Sequence changes in an antibody Fv against a bacterial HTH cro/C1-type domain-containing protein

Target sequence: MVTVDRVQTGLRVERNVLKVLKALAEYLDVSLGDLVEGLALHAFEGKSPFSPETLGKIEQLKSVYGLTLTAADAHALTERT

Starting Fv, numbered sequentially along each chain: VH: QVQLVQSGAEVKKPGSSVKVSCKASGGSLTYFALSWVRQAPGQGLEWMGWINAYLDVTNYAQKFQGRVIITADESSNTAYMELNSLKSEDTAVYYCAKVFDGDGGLRFGPPRGAFDIWGQGTMVTVSS VL: DIVLTQTPLSLPVSLGDQASISCRSSQSLVSKHGRNYLHWYLQKPGQSPKLLIYKASNRASGVPDRFSGSGSGTDFTLKISRVEAEDLGVYFCSQSIRADSITFGAGTKLELK

Structure prediction before any mutation:
Amino acid sequence: MVTVDRVQTGLRVERNVLKVLKALAEYLDVSLGDLVEGLALHAFEGKSPFSPETLGKIEQLKSVYGLTLTAADAHALTERT
Amino acid sequence: QVQLVQSGAEVKKPGSSVKVSCKASGGSLTYFALSWVRQAPGQGLEWMGWINAYLDVTNYAQKFQGRVIITADESSNTAYMELNSLKSEDTAVYYCAKVFDGDGGLRFGPPRGAFDIWGQGTMVTVSS
Amino acid sequence: DIVLTQTPLSLPVSLGDQASISCRSSQSLVSKHGRNYLHWYLQKPGQSPKLLIYKASNRASGVPDRFSGSGSGTDFTLKISRVEAEDLGVYFCSQSIRADSITFGAGTKLELK
């Protein structure tokens, strides 16, 4: 175990992306913070954060919550005012 | 479906070392944590440690700390468990096992899953 | 380490009997999200252990529905509704709530009377 300091911050995230993240955190039995940190640390090292098994579960969750955005959309999002 | 095939039985003298291999097929060993468990004849199961080969992280049971080395070779899809300074009490069948829910997702920490796929076991006999 | 105590250590049965095996933990096995990290395995003579039940109550793939698991916290039970010949062997409970200290119960031998 590594002891760390954590801080709280707020984020505005697309509604369905957030629903899938929360559901995935529950599926993995981790906090949302743990999931976000793990995603970030893997991305910083150029590593894949998910096995094929977990990617399959993510596709199921995306279908349940209606998430149709893909990585290609990341630069094309406009927030509804 | 993942399968785990272990190396053959070994007979060793006290004070020597043994290195047992566990070859994965049907999936990369970087997709799950791999655990090692032993069973002395007529006895229960004893966990020895696990490896996350993708992150190159290991954890050993306190009893084996300093005597066990668990490694993996991604190119051959094979994990290894080496037990040093063998004693007669180390006579056992040694198993490798895949961790179910061993979270191929984040790959970031100690696996908390059950062992869903086991190797066939490797008998190691330590006798003089 | 977390100690798992199985009872009984030997369970003689006739084919078709119901069977019940207990596993008691020295510490709680429940995660902050309410999941119990207690698992059940069957080891038949000369074979590797086989996963039956994971996280207290979930049947592993290919496991017949005559096997059921229940319990929470420190007290867990495996039930077999009608024992068949292929069910004979040694049953182990195991905990993984702390992945740096995984432990097993001593086993329960299910055998014919």

Nothing here comes from a binding experiment; every structure and outcome is a prediction.

1. Heavy Leu106 to Pro leaves an equally good binder, as predicted. In CDR-H3, the leucine rests against target Leu28 and Phe50, while proline holds no lasting contact. Its neighbours may make up the difference: heavy Arg107 gains a backbone hydrogen bond to target His42, and heavy Phe108 reaches target Val30. The starting sequence remains the working design.

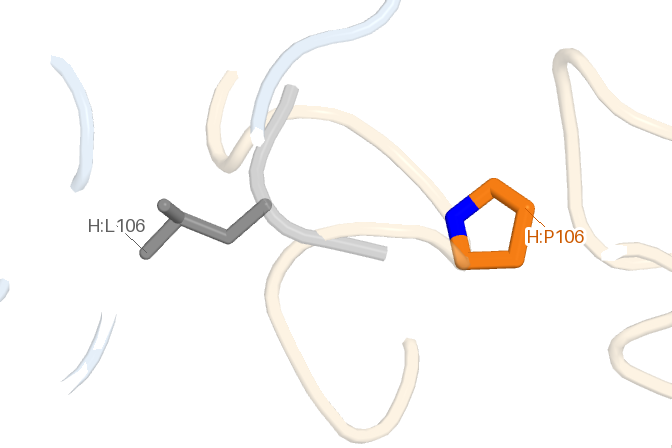
Heavy Leu106 to Pro, with the old side chain in gray and the new in orange; target residues, blue in these close-ups, are too distant to appear here. Each close-up shows one of several predicted models, with close polar atoms joined by dashes; the discussion ignores those that don't recur across predictions.

2. The heavy Asp103 to Gly mutant is predicted to bind about as well as the working design. This CDR-H3 aspartate only grazes target Leu28, and glycine makes no steady contact. An unfavourable approach between heavy Asp101 and target Glu53 disappears, but so does the hydrogen bond from light His33 to target Asp29. Those effects may cancel, and the change is not kept.

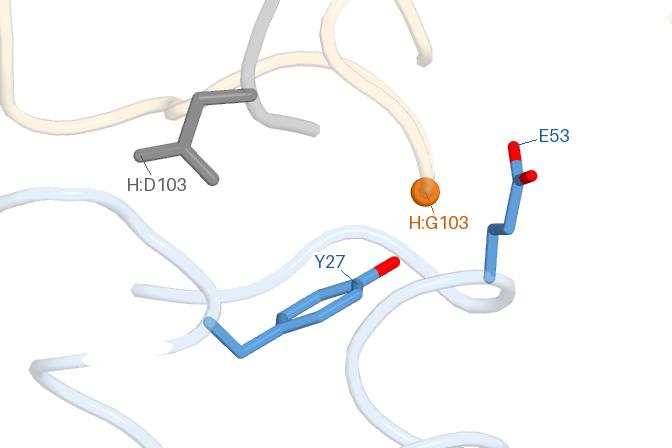
Heavy Asp103 to Gly, with target Tyr27 and Glu53.

3. Heavy Leu55 to Ile with light Ser31 to Asp is a predicted step back. Beforehand, Leu55 in CDR-H2 brushes target His42 and Lys47, and Ser31 in CDR-L1 hydrogen-bonds to target Asp29. The mutant cannot be placed reliably on the target, so its contacts are unknown. Putting a carboxylate beside Asp29 is a plausible liability, though the isoleucine could also contribute. Both are dropped.

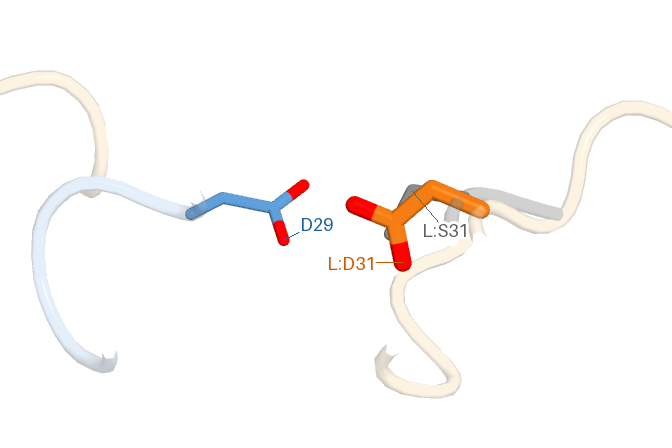
Light Ser31 to Asp, overlaid on the earlier pose beside target Asp29.

4. Light Ser31 to Thr likely binds on par with the working design. Threonine keeps the hydroxyl and its hydrogen bond to target Asp29, and adds some packing against that residue. There seems to be room for the extra methyl group but little reward for it, so serine stays.

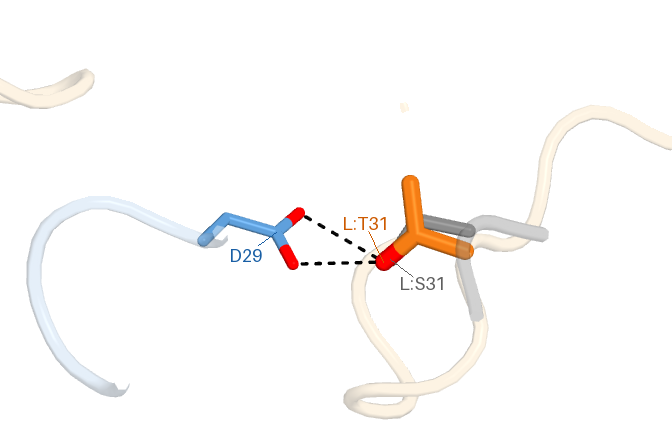
Light Ser31 to Thr, with target Asp29.

5. Together, heavy Leu55 to Glu, Asp103 to Asn and Phe108 to Tyr have a positive effect on predicted binding. Where leucine hardly reaches the target, Glu55 hydrogen-bonds to His42 and forms a salt bridge with Lys47. Asn103 lies against target Tyr27 and hydrogen-bonds to its backbone; an amide can donate a hydrogen bond where a carboxylate cannot. Tyr108 extends phenylalanine's contact with target His42 to Gly38 and Pro49. The like-charge approach of heavy Asp101 to target Glu53 also goes. The credit cannot be divided, and all three enter the working design.

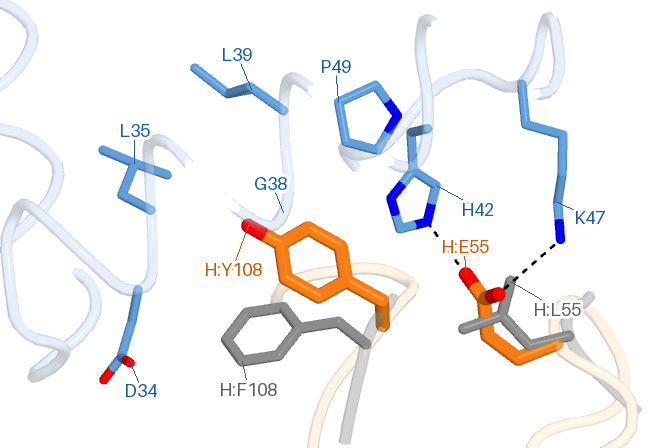
Heavy Phe108 to Tyr and Leu55 to Glu, with target residues including Gly38, His42, Lys47 and Pro49.

6. Heavy Leu106 to Pro with light Lys32 to Ile gives a stronger predicted binder. Proline keeps the contact with target Leu28 but gives up Phe50. In CDR-L1, the lysine has no settled partner, whereas isoleucine sits against target Val30 and Ser31, and light His33 gains a backbone hydrogen bond to target Asp29. Heavy Gly104 loses its backbone bond to target Tyr27, and heavy Arg112 its salt bridge with Asp29. The new hydrophobic contact is an attractive explanation, since proline alone is neutral in mutant 1, but that is a different background. Both changes carry forward.

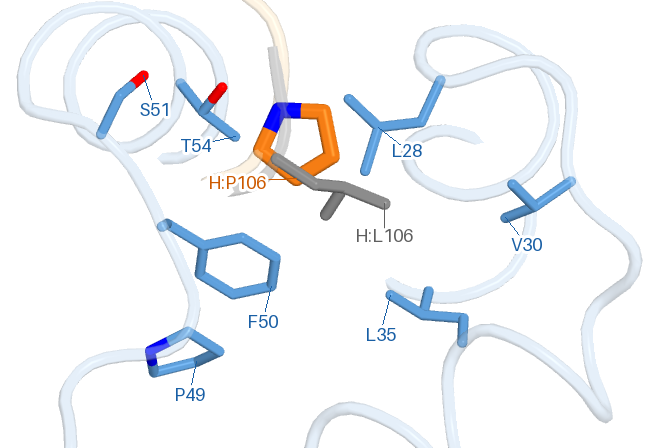
Heavy Leu106 to Pro, with target residues including Leu28, Val30 and Phe50.

7. With heavy Asn103 to Leu and light His33 to Val, the mutant is a far worse binder than the working design in the prediction. Leu103 retains the Tyr27 packing and its own backbone hydrogen bond, but its side chain cannot bond to the target backbone. His33 in CDR-L1 touches target Glu26, Asp29 and Val30 and hydrogen-bonds to Asp29; valine keeps only the Asp29 packing. Stripping polar anchors from both chains probably explains the large drop. Neither change is kept.

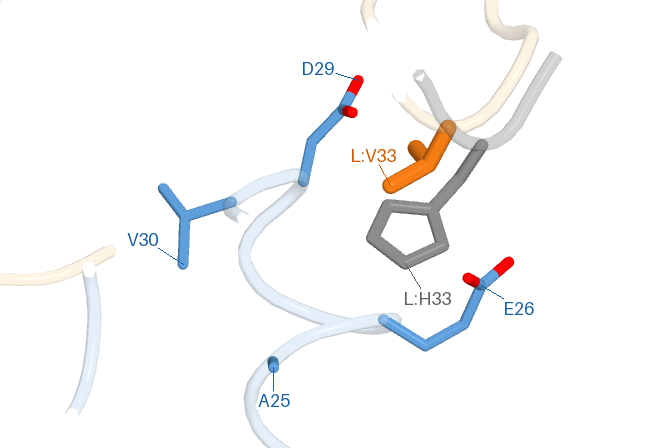
Light His33 to Val, with target Ala25, Glu26, Asp29 and Val30.

8. Heavy Tyr54 to His with light Arg35 to Pro is a computed regression. In CDR-H2, histidine preserves the packing on target Lys47 and the hydrogen bond to the Ser48 backbone, trading Ser48 packing for a backbone bond to Lys47. In CDR-L1, proline still touches target Asp29 but loses arginine's salt bridge to it and hydrogen bond to the Glu26 backbone. Heavy Arg112 and light Ile32 gain contacts with Asp29, apparently not enough. The proline looks more disruptive, though it is not tested alone, and both are discarded.

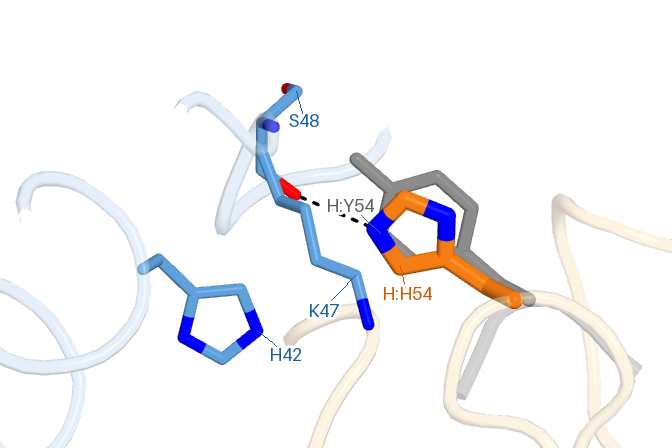
Heavy Tyr54 to His, with target His42, Lys47 and Ser48.

9. Light Ser31 to Tyr likely binds no tighter and no looser than the working design. The ring lies against target Asp29 in place of serine's hydrogen bond. Meanwhile light Arg35 gains a salt bridge with target Glu26, and heavy Arg112 loses its bond to the Asp29 backbone. The serine's hydrogen bond thus appears replaceable, but with no gain on offer, serine stays.

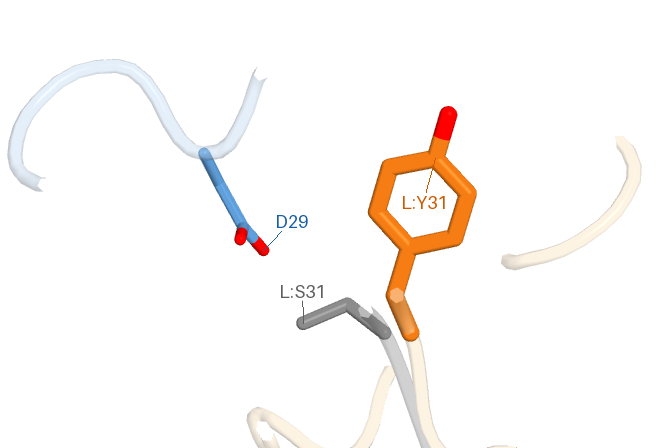
Light Ser31 to Tyr, with target Asp29.

10. The effect of heavy Tyr31 to Thr, heavy Asn103 to Leu and light Ser31 to Asn on predicted binding is strongly negative. The shorter threonine in CDR-H1 loses tyrosine's contact with target Pro52. Leu103 touches target Tyr27 and Leu28 without asparagine's hydrogen bonds, while light Asn31 still bonds to target Asp29. More of CDR-H3 lets go as well: Gly105 from target Thr54, Pro106 from Leu28 and Arg107 from its backbone bond with Pro49. Light Arg35 does gain a salt bridge to target Glu26, but the wider loosening presumably dominates. None of the changes is kept.

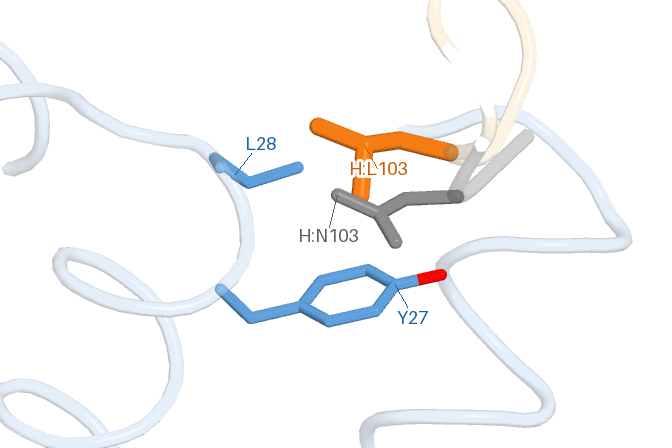
Heavy Asn103 to Leu, with target Tyr27 and Leu28.

11. Heavy Arg107 to Ile with light Arg35 to Tyr leaves predicted binding about where it is. Isoleucine covers target Pro49, Phe50 and Ser51 as arginine does, though the backbone bond with Pro49 goes. Tyr35 keeps the Asp29 packing and the hydrogen bond to the target's Glu26 backbone, and heavy Arg112 picks up the lost Asp29 salt bridge. Neither replaced charge seems essential, but the working design stands.

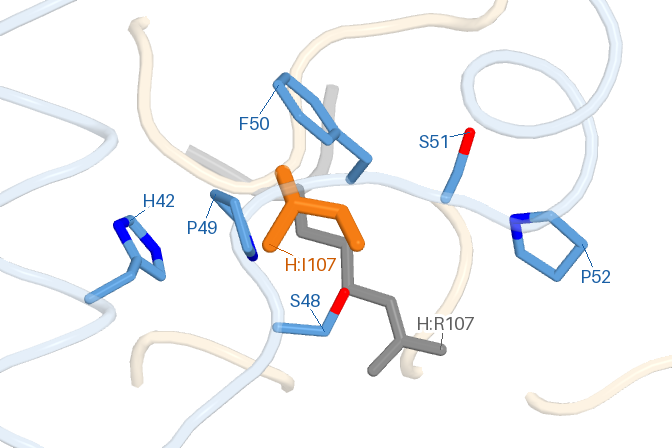
Heavy Arg107 to Ile, with target residues including Pro49, Phe50 and Ser51.

12. The mutant combining heavy Asn103 to Ile, heavy Arg107 to Lys and light Arg35 to Leu is predicted to bind less well. Ile103 contacts target Tyr27 and Leu28 with no hydrogen bonds. Lys107 keeps arginine's packing but not the backbone bond with target Pro49. Leu35 touches target Asp29 and loses both the salt bridge, which again passes to heavy Arg112, and the Glu26 backbone bond. Comparison with mutant 11 points to the missing hydrogen bonds at heavy 103 and light 35, without separating them. All three are dropped.

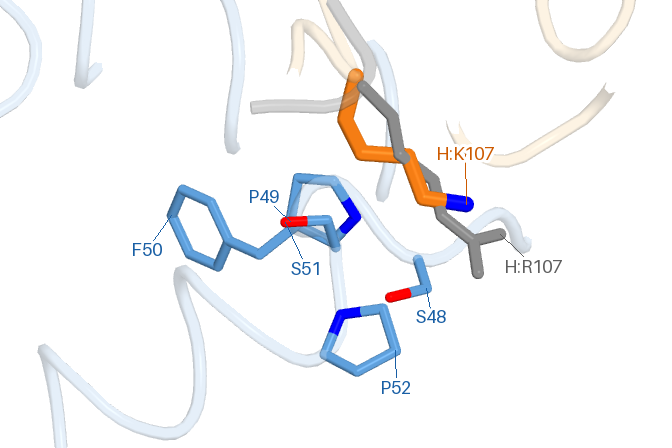
Heavy Arg107 to Lys, with target Ser48 through Pro52.

13. Heavy Arg107 to Phe is a predicted improvement on the working design. The ring sits against target Pro49 and Phe50, giving up the Ser51 contact and the backbone bond with Pro49. Heavy Tyr108 also leaves target His42, and light Arg35 loses its Asp29 salt bridge, so the contacts alone do not explain the gain. An aromatic ring may simply fit this proline and phenylalanine surface better than a flexible charged chain or isoleucine. Phe107 joins the working design.

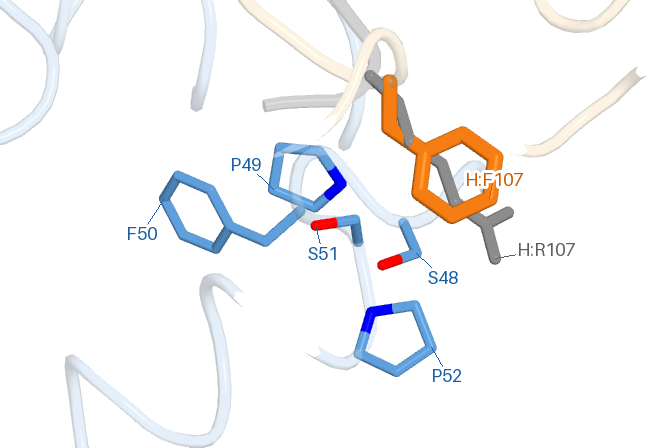
Heavy Arg107 to Phe, with target residues including Pro49 and Phe50.

14. Heavy Tyr54 to Arg with light Asp100 to His likely loosens binding. Arginine keeps the hydrogen bond to the target's Ser48 backbone but no longer lies against Lys47, and neighbouring heavy Glu55 loses its salt bridge to that lysine. A positive charge here could repel Lys47 or compete for the glutamate. In CDR-L3, His100 makes fuller contact with target Met1 than aspartate does, and heavy Tyr108 regains target His42, seemingly without compensating. Neither change is kept.

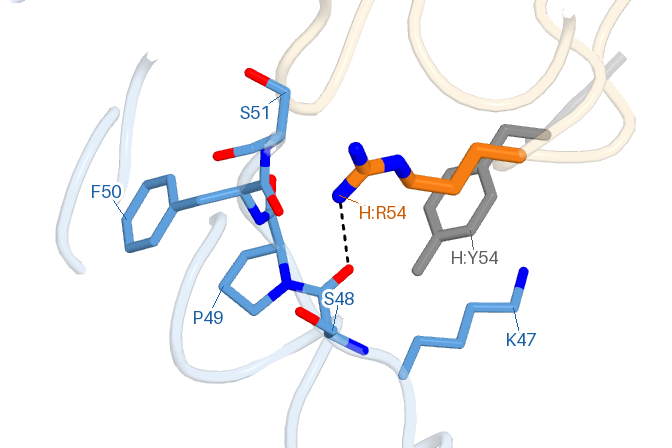
Heavy Tyr54 to Arg, with target Lys47 through Ser51.

15. Heavy Arg112 to Ile has a negative effect on predicted binding. This CDR-H3 arginine rests against target Asp29 and hydrogen-bonds to the backbone of Leu28 and Asp29. Isoleucine, shorter and with no side-chain donor, holds no lasting contact. Light Arg35 recovers its Asp29 salt bridge, yet that evidently does not replace the backbone bonds. Arginine stays.

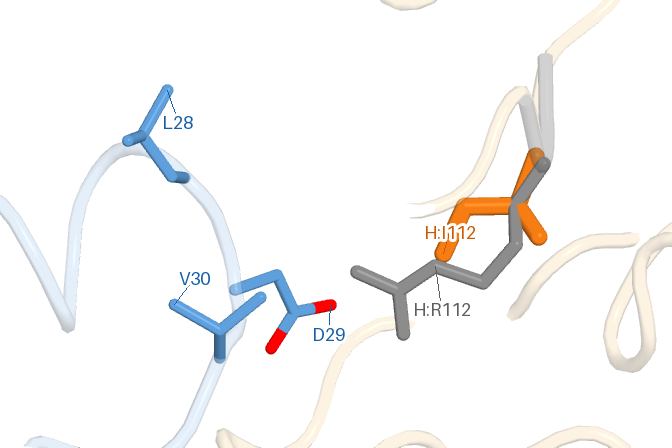
Heavy Arg112 to Ile, with target Leu28, Asp29 and Val30.

16. Heavy Asn103 to Trp leaves a weaker predicted binder. Tryptophan spreads over target Tyr27 and Leu28 but loses the hydrogen bond to the Tyr27 backbone. As a single change, it supports what the leucine and isoleucine mutants suggest: extra hydrophobic contact here is a poor trade for the amide. Asparagine stays.

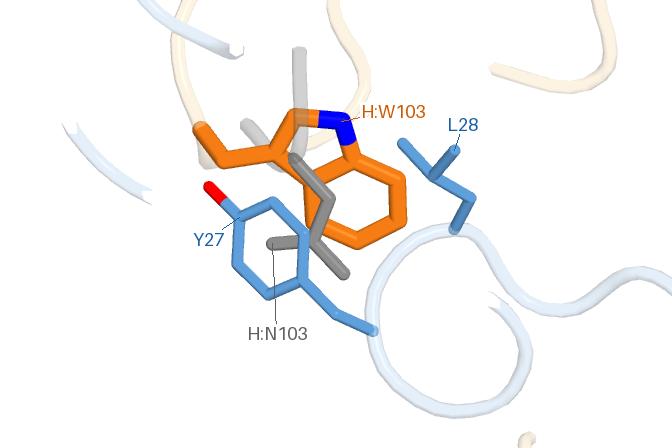
Heavy Asn103 to Trp, with target Tyr27 and Leu28.

The best design overall is mutant 13, carrying heavy Glu55, Asn103, Pro106, Phe107 and Tyr108 plus light Ile32. It is predicted to bind far better than the start, with moderate confidence in the modelled interface.

Final sequence: VH: QVQLVQSGAEVKKPGSSVKVSCKASGGSLTYFALSWVRQAPGQGLEWMGWINAYEDVTNYAQKFQGRVIITADESSNTAYMELNSLKSEDTAVYYCAKVFDGNGGPFYGPPRGAFDIWGQGTMVTVSS VL: DIVLTQTPLSLPVSLGDQASISCRSSQSLVSIHGRNYLHWYLQKPGQSPKLLIYKASNRASGVPDRFSGSGSGTDFTLKISRVEAEDLGVYFCSQSIRADSITFGAGTKLELK

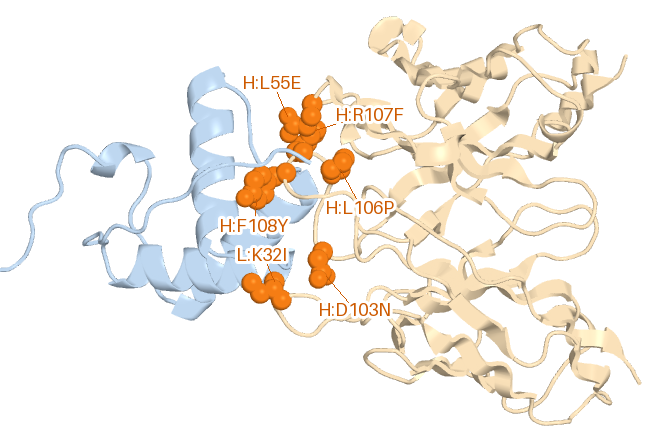
The final complex, with the target in pale blue, the binder in pale orange and the side chains that differ from the start as orange spheres.

The predictions favor hydrogen bonding along target Glu26 to Val30, where a helix gives way to a loop. Heavy Asn103 and Arg112 bond to the backbone there, while light Ser31, His33, Arg35 and Tyr37 surround Asp29. Light 35 seems to need its backbone hydrogen bond more than its charge, and light 31 accepts serine, threonine or tyrosine. Beside them, hydrophobic light Ile32 covers target Val30 and Ser31.

On the target's Lys47 to Phe50 loop, the predictions favor heavy Tyr54 and an acidic heavy 55 near Lys47, and aromatic rings at heavy 107 and 108 against Pro49 and Phe50.

They disfavor hydrophobic replacements at heavy 103 and 112. Less certainly, because these changes come only in combination, they argue against an acid at light 31, arginine at heavy 54, and side chains that cannot hydrogen-bond at light 33 or 35.